Designing a minibinder for a bacterial Ig-like domain

The chemical problem at this site was to cover a surface that mixed aromatic rings, charges of both signs and loop backbone, without burying polar groups unpaired. The target was a bacterial Ig-like domain-containing protein from an Elusimicrobiota bacterium, and the binder was a helical protein of 77 residues. All structures and outcomes here were computed predictions, and none was measured.

Target sequence: MPKILEREQFNATQLSVDYPQQGERVISPQYTLRLSAPEGAKNVEVSIDQGDWRCCRQADGHWWYDWSGYDNGEHEIVARIETQEGGKISSEPHEFFVQL

Starting binder: SDKDIEELVEFFVKLIKENKDNPGEVAEAIAEKLLEFGKRSPEVFFEIRNLLQHRLEDDEEAAKRFREILEKVYAAQ

Predicted structure:
Amino acid sequence: MPKILEREQFNATQLSVDYPQQGERVISPQYTLRLSAPEGAKNVEVSIDQGDWRCCRQADGHWWYDWSGYDNGEHEIVARIETQEGGKISSEPHEFFVQL
Amino acid sequence: SDKDIEELVEFFVKLIKENKDNPGEVAEAIAEKLLEFGKRSPEVFFEIRNLLQHRLEDDEEAAKRFREILEKVYAAQ
Repeated sequence: MPKILEREQFNATQLSVDYPQQGERVISPQYTLRLSAPEGAKNVEVSIDQGDWRCCRQADGHWWYDWSGYDNGEHEIVARIETQEGGKISSEPHEFFVQL
Repeated sequence: SDKDIEELVEFFVKLIKENKDNPGEVAEAIAEKLLEFGKRSPEVFFEIRNLLQHRLEDDEEAAKRFREILEKVYAAQ
């Protein structure tokens, strides 16, 4: 795929939850999610366990969300970005576990 | 850099897994370094923590030691 297209051919692999990795077992009582998004992405948000959408902060070339207060068991994250035209594009569900 | 972080994480993984006789000293040393990184860049600390957790999650003894390290870090904040 050409990488020089100005309109950015967005696909799900460009919006991803980097940490925790798929199927990973989170063992700490606080965890900071890291996400990657395509260049030019505006607001990156996450929904944890089908909850409210929360804004991530951009830093160091990635997007981050500080997460705490969670229970043991399976969890799901969906990320989404706002396009330049105001629409939303969501990632596939990202599943992992918490084992405190 | 990403390469530097990966090399540091590998070093910490080895320290945690190989120093079964002195887990407290290893925990203090790693916690001190993590606090130092966090003062300079919280995101560097988060990346190192995330990678360590990923590398250690399948080894129950190492995961327990890593949790103890994090408790020291969080207690010092």

In the starting model, binder helix 3 lay across target strands bearing Tyr19, Tyr31, Arg34 and Trp64 and reached the loop from Glu24 to Gln30, which helix 4 also touched. Each variant was made from, and compared with, the best design so far, called the template.

1. The substitution p.Glu25Ala, in binder helix 2, was predicted to be damaging. The glutamate had made no steady target contact, yet the variant could not be placed confidently on the target. The contacts did not explain this, and Glu25 stayed.

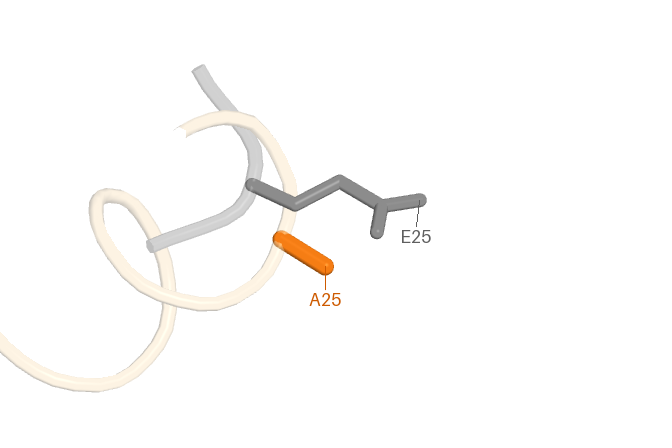
Binder p.Glu25Ala, with the old side chain gray and the new one orange; target residues, blue in these close-ups, were too distant to draw. In every panel, a dashed line is a polar contact in that particular model; the text follows the consensus of the predictions, so the two can differ.

2. In helix 3, p.Glu47Val scored below the template and was dropped. Glutamate had formed a salt bridge with target Arg34, whereas the valine variant had no reliable pose. Leaving the arginine without its acidic partner was a likely cause.

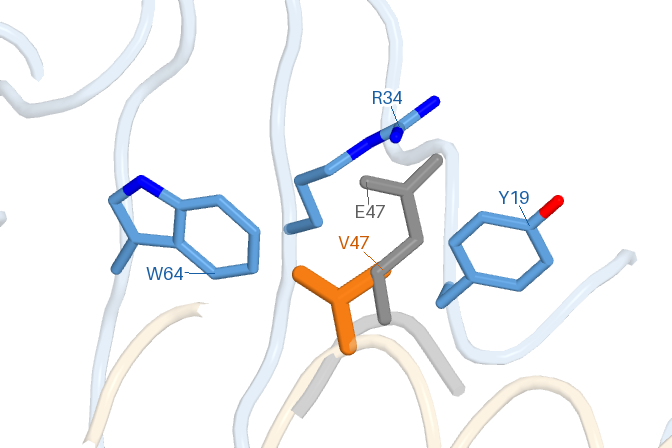
Binder p.Glu47Val with target Tyr19, Arg34 and Trp64.

3. The helix 3 substitution p.Asn50Leu was predicted to diminish binding. Asparagine had rested against target Tyr19 and Tyr31, hydrogen bonding to Tyr31 and the Thr32 backbone. Leucine, similar in size but nonpolar, could not make such bonds, which may explain why its placement was uncertain. Asn50 was retained.

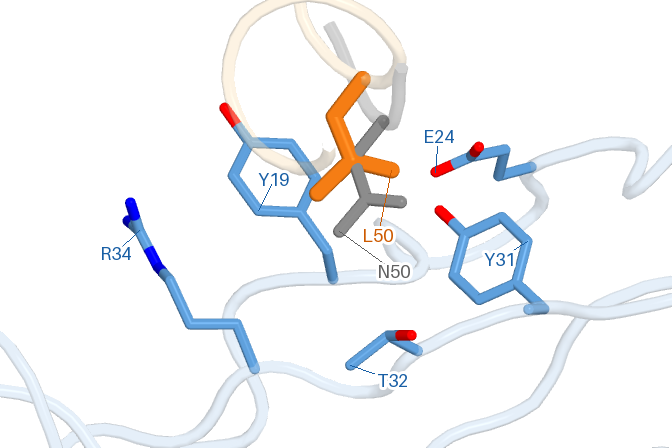
Binder p.Asn50Leu with target Tyr19, Glu24, Tyr31, Thr32 and Arg34.

4. Also in helix 3, p.Arg49Tyr scored below the template and was discarded. Arginine had lain against target Tyr31 and hydrogen bonded to Thr32. No dependable pose emerged with tyrosine, perhaps because its broad, rigid ring fitted poorly there.

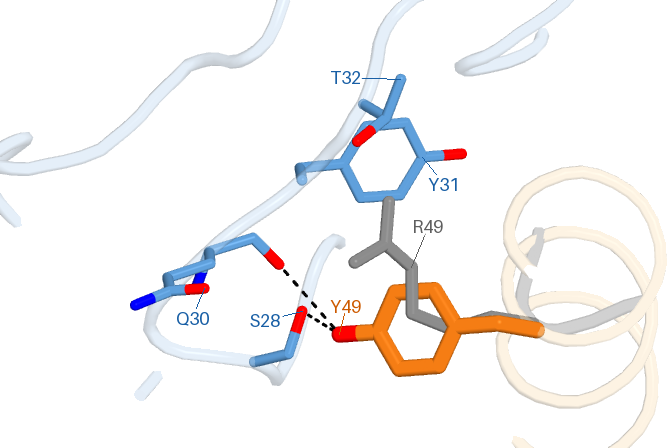
Binder p.Arg49Tyr with target Ser28, Gln30, Tyr31 and Thr32.

5. In helix 4, p.Arg67Met was predicted to be damaging, so the starting design remained the template. Arginine had hydrogen bonded to the backbone of target Ile27. Methionine offered length without a side-chain donor, a plausible reason why the complex became uncertain.

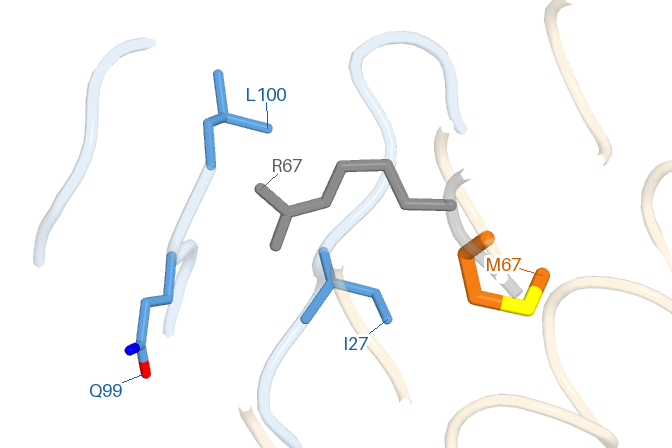
Binder p.Arg67Met, overlaid on the earlier pose, with target Ile27, Gln99 and Leu100.

6. The substitution p.Glu47Asp was predicted to be advantageous and gave a new template. Aspartate preserved the salt bridge with target Arg34, and binder Glu43 gained packing against target Asp60. Together with the valine result, this suggested that the charge mattered and that a shorter, less flexible side chain presented it better.

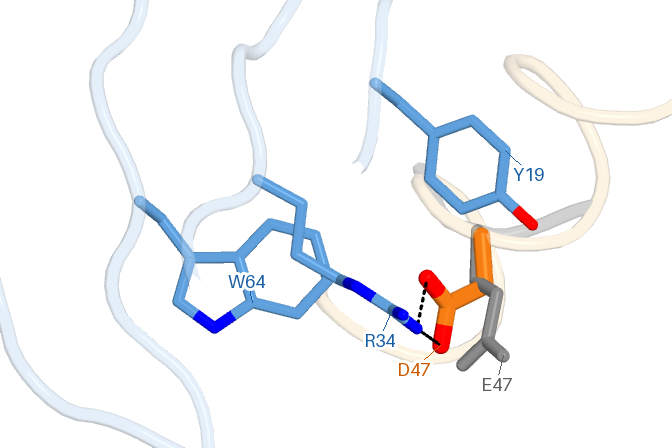
Binder p.Glu47Asp with target Tyr19, Arg34 and Trp64.

7. In helix 3, p.Leu51Arg scored about level with the template and was not carried forward. Arginine packed against target Tyr19 as leucine had, but brought positive charge close to target Arg34. Binder Ser41 also gained a hydrogen bond to target Asp60, so gains and costs may have cancelled.

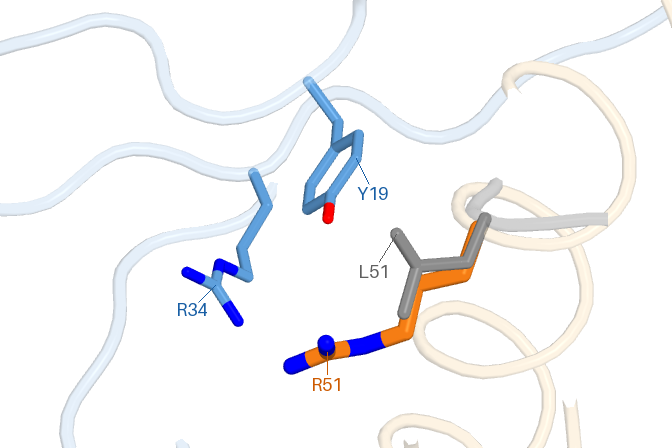
Binder p.Leu51Arg with target Tyr19 and Arg34.

8. Further along that helix, p.His54Tyr was predicted to diminish binding sharply. Histidine had nestled against target Gln21 and Glu24, hydrogen bonding to both, and its backbone also bonded to Glu24. The tyrosine variant had no trustworthy pose, possibly because the longer side chain could not reproduce this compact polar fit. His54 stayed.

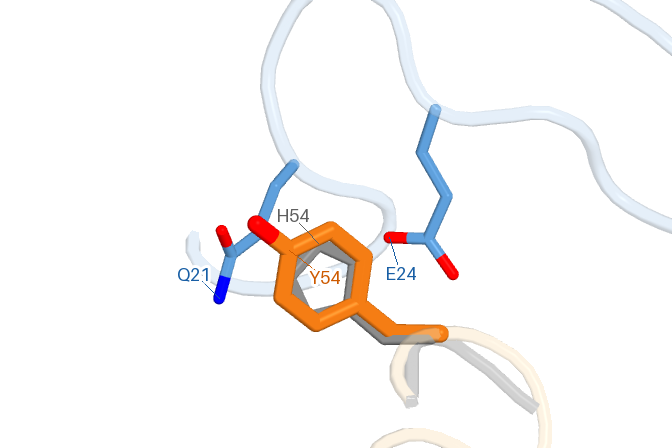
Binder p.His54Tyr, overlaid on the earlier pose, with target Gln21 and Glu24.

9. The helix 3 substitution p.Glu43Gln scored below the template and was set aside. Glutamine kept the packing against target Ala59, Asp60 and Trp64 but lost the salt bridge with Arg57. Since the shape hardly changed, the missing charge was the likeliest cause.

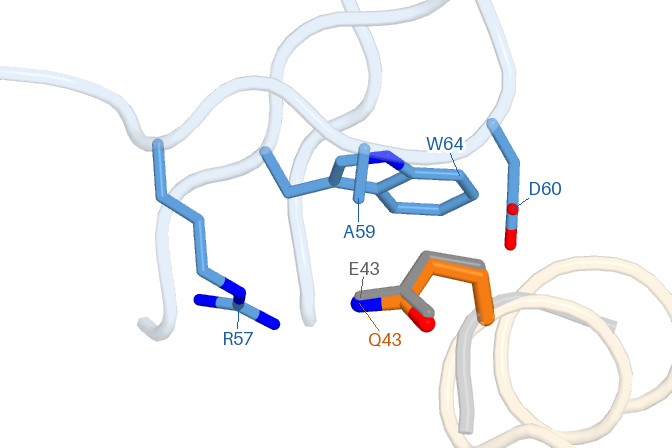
Binder p.Glu43Gln with target Arg57, Ala59, Asp60 and Trp64.

10. In helix 3, p.Gln53Asn was predicted to boost binding greatly, and the variant became the template. Like glutamine, asparagine hydrogen bonded to target Glu24 and the backbone of Arg25 and Ile27, and packed against Val26 and Tyr31. It gave up packing on Ile27 but added a bond to the Ser28 backbone, so the shorter amide seemed to match the loop better. The gain came even though binder Glu43 lost its salt bridge with target Arg57 and binder His54 lost its bond to target Gln21.

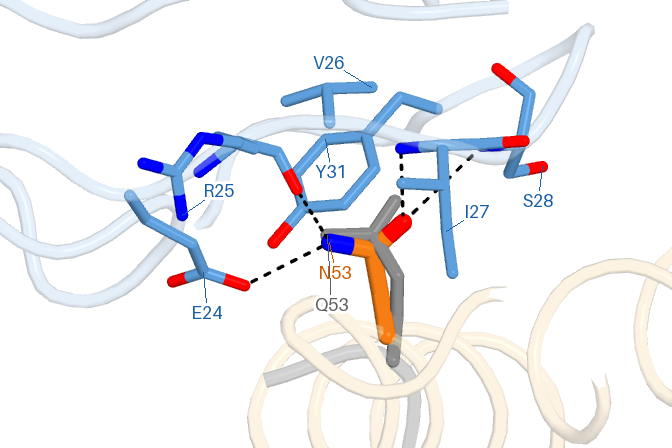
Binder p.Gln53Asn with target Glu24, Arg25, Val26, Ile27, Ser28 and Tyr31.

11. Made together, p.Phe11Ala in helix 1 and p.Tyr74Phe in helix 4 scored above the template, and both were carried forward. Position 11 had no steady target contact before or after, and either ring at position 74 rested on target Gln30. The contacts did not account for the gain, and neither substitution could be credited alone.

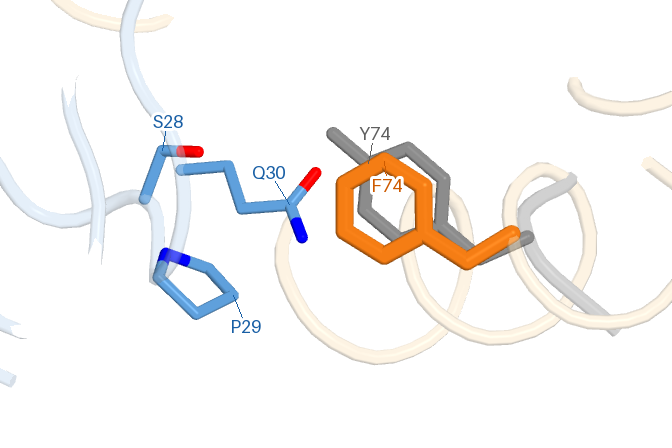
Binder p.Tyr74Phe with target Ser28, Pro29 and Gln30.

12. In helix 4, p.Glu60Ala was predicted to be tolerated, leaving the template unchanged. Glutamate had only grazed target Gln99, and alanine made no lasting contact, so there was probably little to lose.

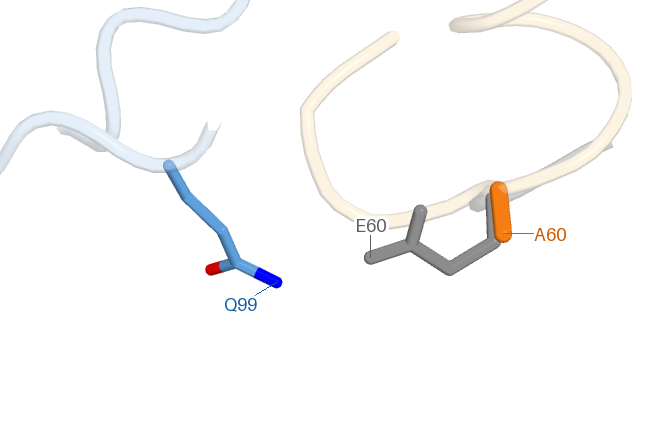
Binder p.Glu60Ala with target Gln99.

13. The substitution p.Arg49Asn scored much the same as the template and was not adopted. Asparagine lost the hydrogen bond to target Thr32 and merely brushed Ser28 and Gln30. Meanwhile, binder Arg67 gained packing on target Ile27, and binder Leu70 and Phe74 on target Pro29. The bond thus looked dispensable, which pointed to shape as tyrosine's earlier difficulty.

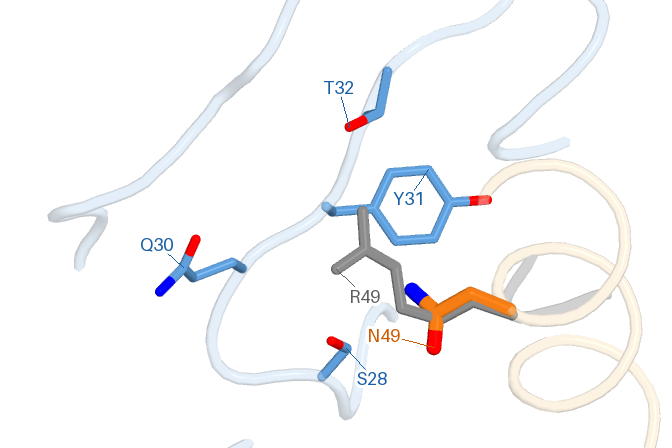
Binder p.Arg49Asn with target Ser28, Gln30, Tyr31 and Thr32.

14. The substitution p.Asn50Ser was predicted to be severely damaging and was discarded. Asparagine had packed against target Tyr19 and Tyr31 and bonded to the Thr32 backbone, while serine left the pose unresolved. With both nonpolar leucine and small, polar serine scoring lower, the position appeared to need the amide's reach as well as its hydrogen bonding.

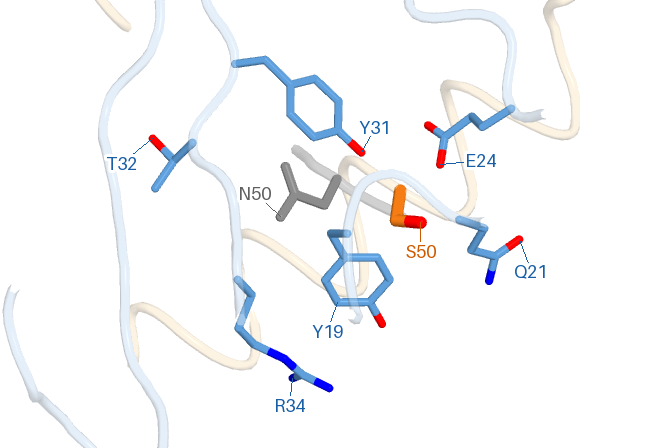
Binder p.Asn50Ser with target Tyr19, Gln21, Glu24, Tyr31, Thr32 and Arg34.

15. At the end of helix 3, p.Glu57Gln was predicted to boost binding and supplied the new template. Both residues packed against target Glu24 and hydrogen bonded to the Arg25 backbone. The neutral amide probably helped by keeping these contacts without placing negative charge beside an acidic target residue.

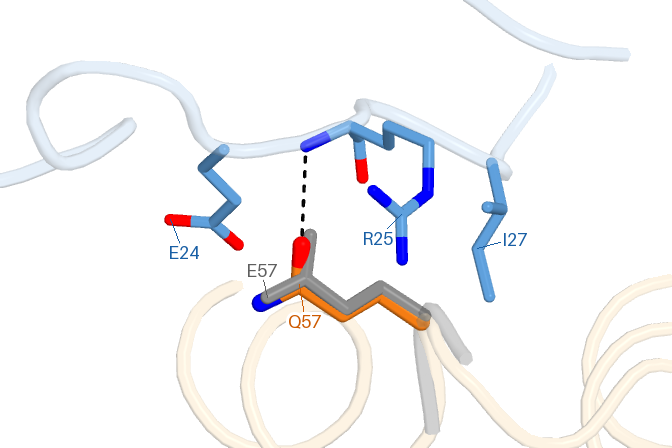
Binder p.Glu57Gln with target Glu24, Arg25 and Ile27.

16. In helix 4, p.Ala63Val scored below the template and was dropped. Valine packed against target Ile27, which alanine had scarcely reached, but binder Asn53 lost its packing on target Val26 and its bond to the Ser28 backbone. The added bulk may have nudged the loop away from a more valuable partner.

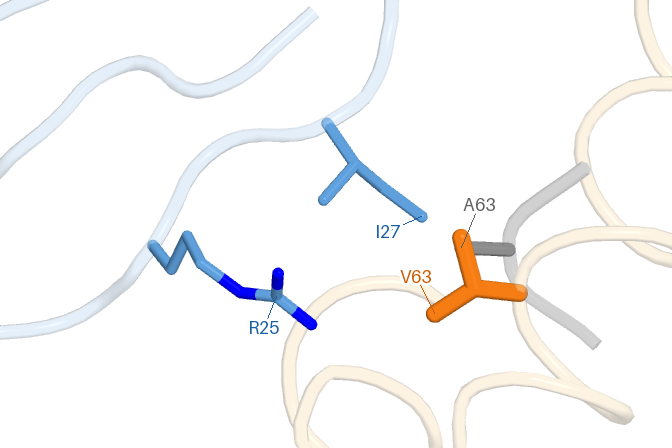
Binder p.Ala63Val with target Arg25 and Ile27.

17. In helix 3, p.Phe46Tyr was predicted to be tolerated, and the template stood. Either ring packed against target Thr32 and Trp64, and the added hydroxyl formed no new bond, which suggested that the ring did the work.

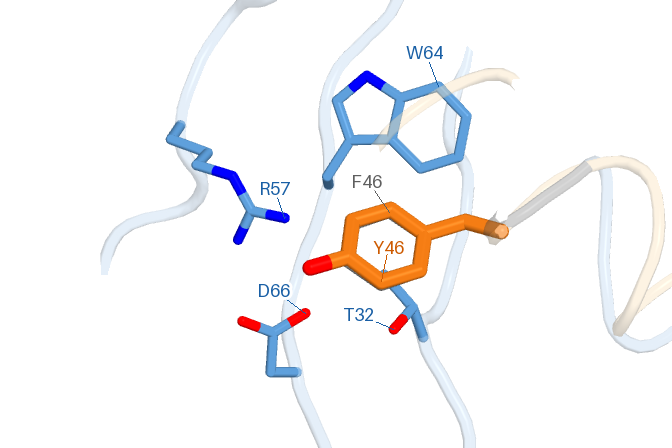
Binder p.Phe46Tyr with target Thr32, Arg57, Trp64 and Asp66.

The best design was variant 15, carrying p.Phe11Ala, p.Glu47Asp, p.Gln53Asn, p.Glu57Gln and p.Tyr74Phe. It scored far above the starting binder, and its interface was predicted with confidence.

Final binder: SDKDIEELVEAFVKLIKENKDNPGEVAEAIAEKLLEFGKRSPEVFFDIRNLLNHRLQDDEEAAKRFREILEKVFAAQ

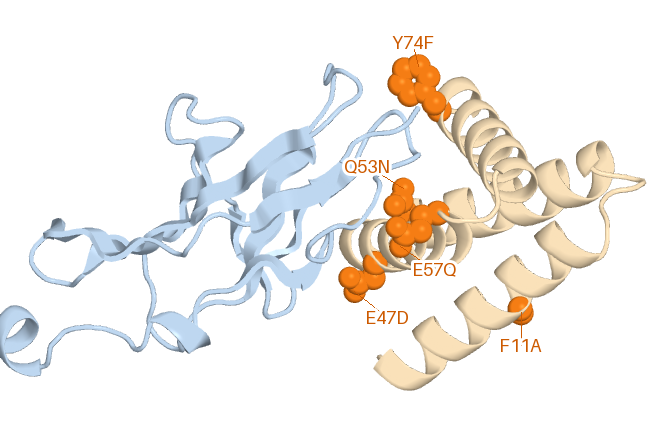
The final complex, with the target pale blue, the binder pale orange and side chains that differed from the start as orange spheres.

The predictions favored a binder whose helix 3 carried most of the interface through closely fitted polar side chains. They preferred Asn50 against target Tyr19, Tyr31 and the Thr32 backbone, Asn53 along the target loop from Glu24 to Ser28, and a short acid at position 47 for target Arg34. Beside target Glu24, they favored compact His54 and neutral Gln57. Glutamate was preferred to glutamine at position 43, although its salt bridge did not persist.

Either aromatic ring tried at binder position 46 suited target Trp64, and leucine or arginine at 51 could cover target Tyr19. In the final model, binder Asp58 paired with target Arg25, while binder Phe66 packed on target Ile27 and binder Arg67 bonded to its backbone. The predictions disfavored nonpolar replacements at binder positions 47, 50 and 67, serine at 50, tyrosine at 49 or 54, added bulk at 63 and, for unexplained reasons, alanine at 25.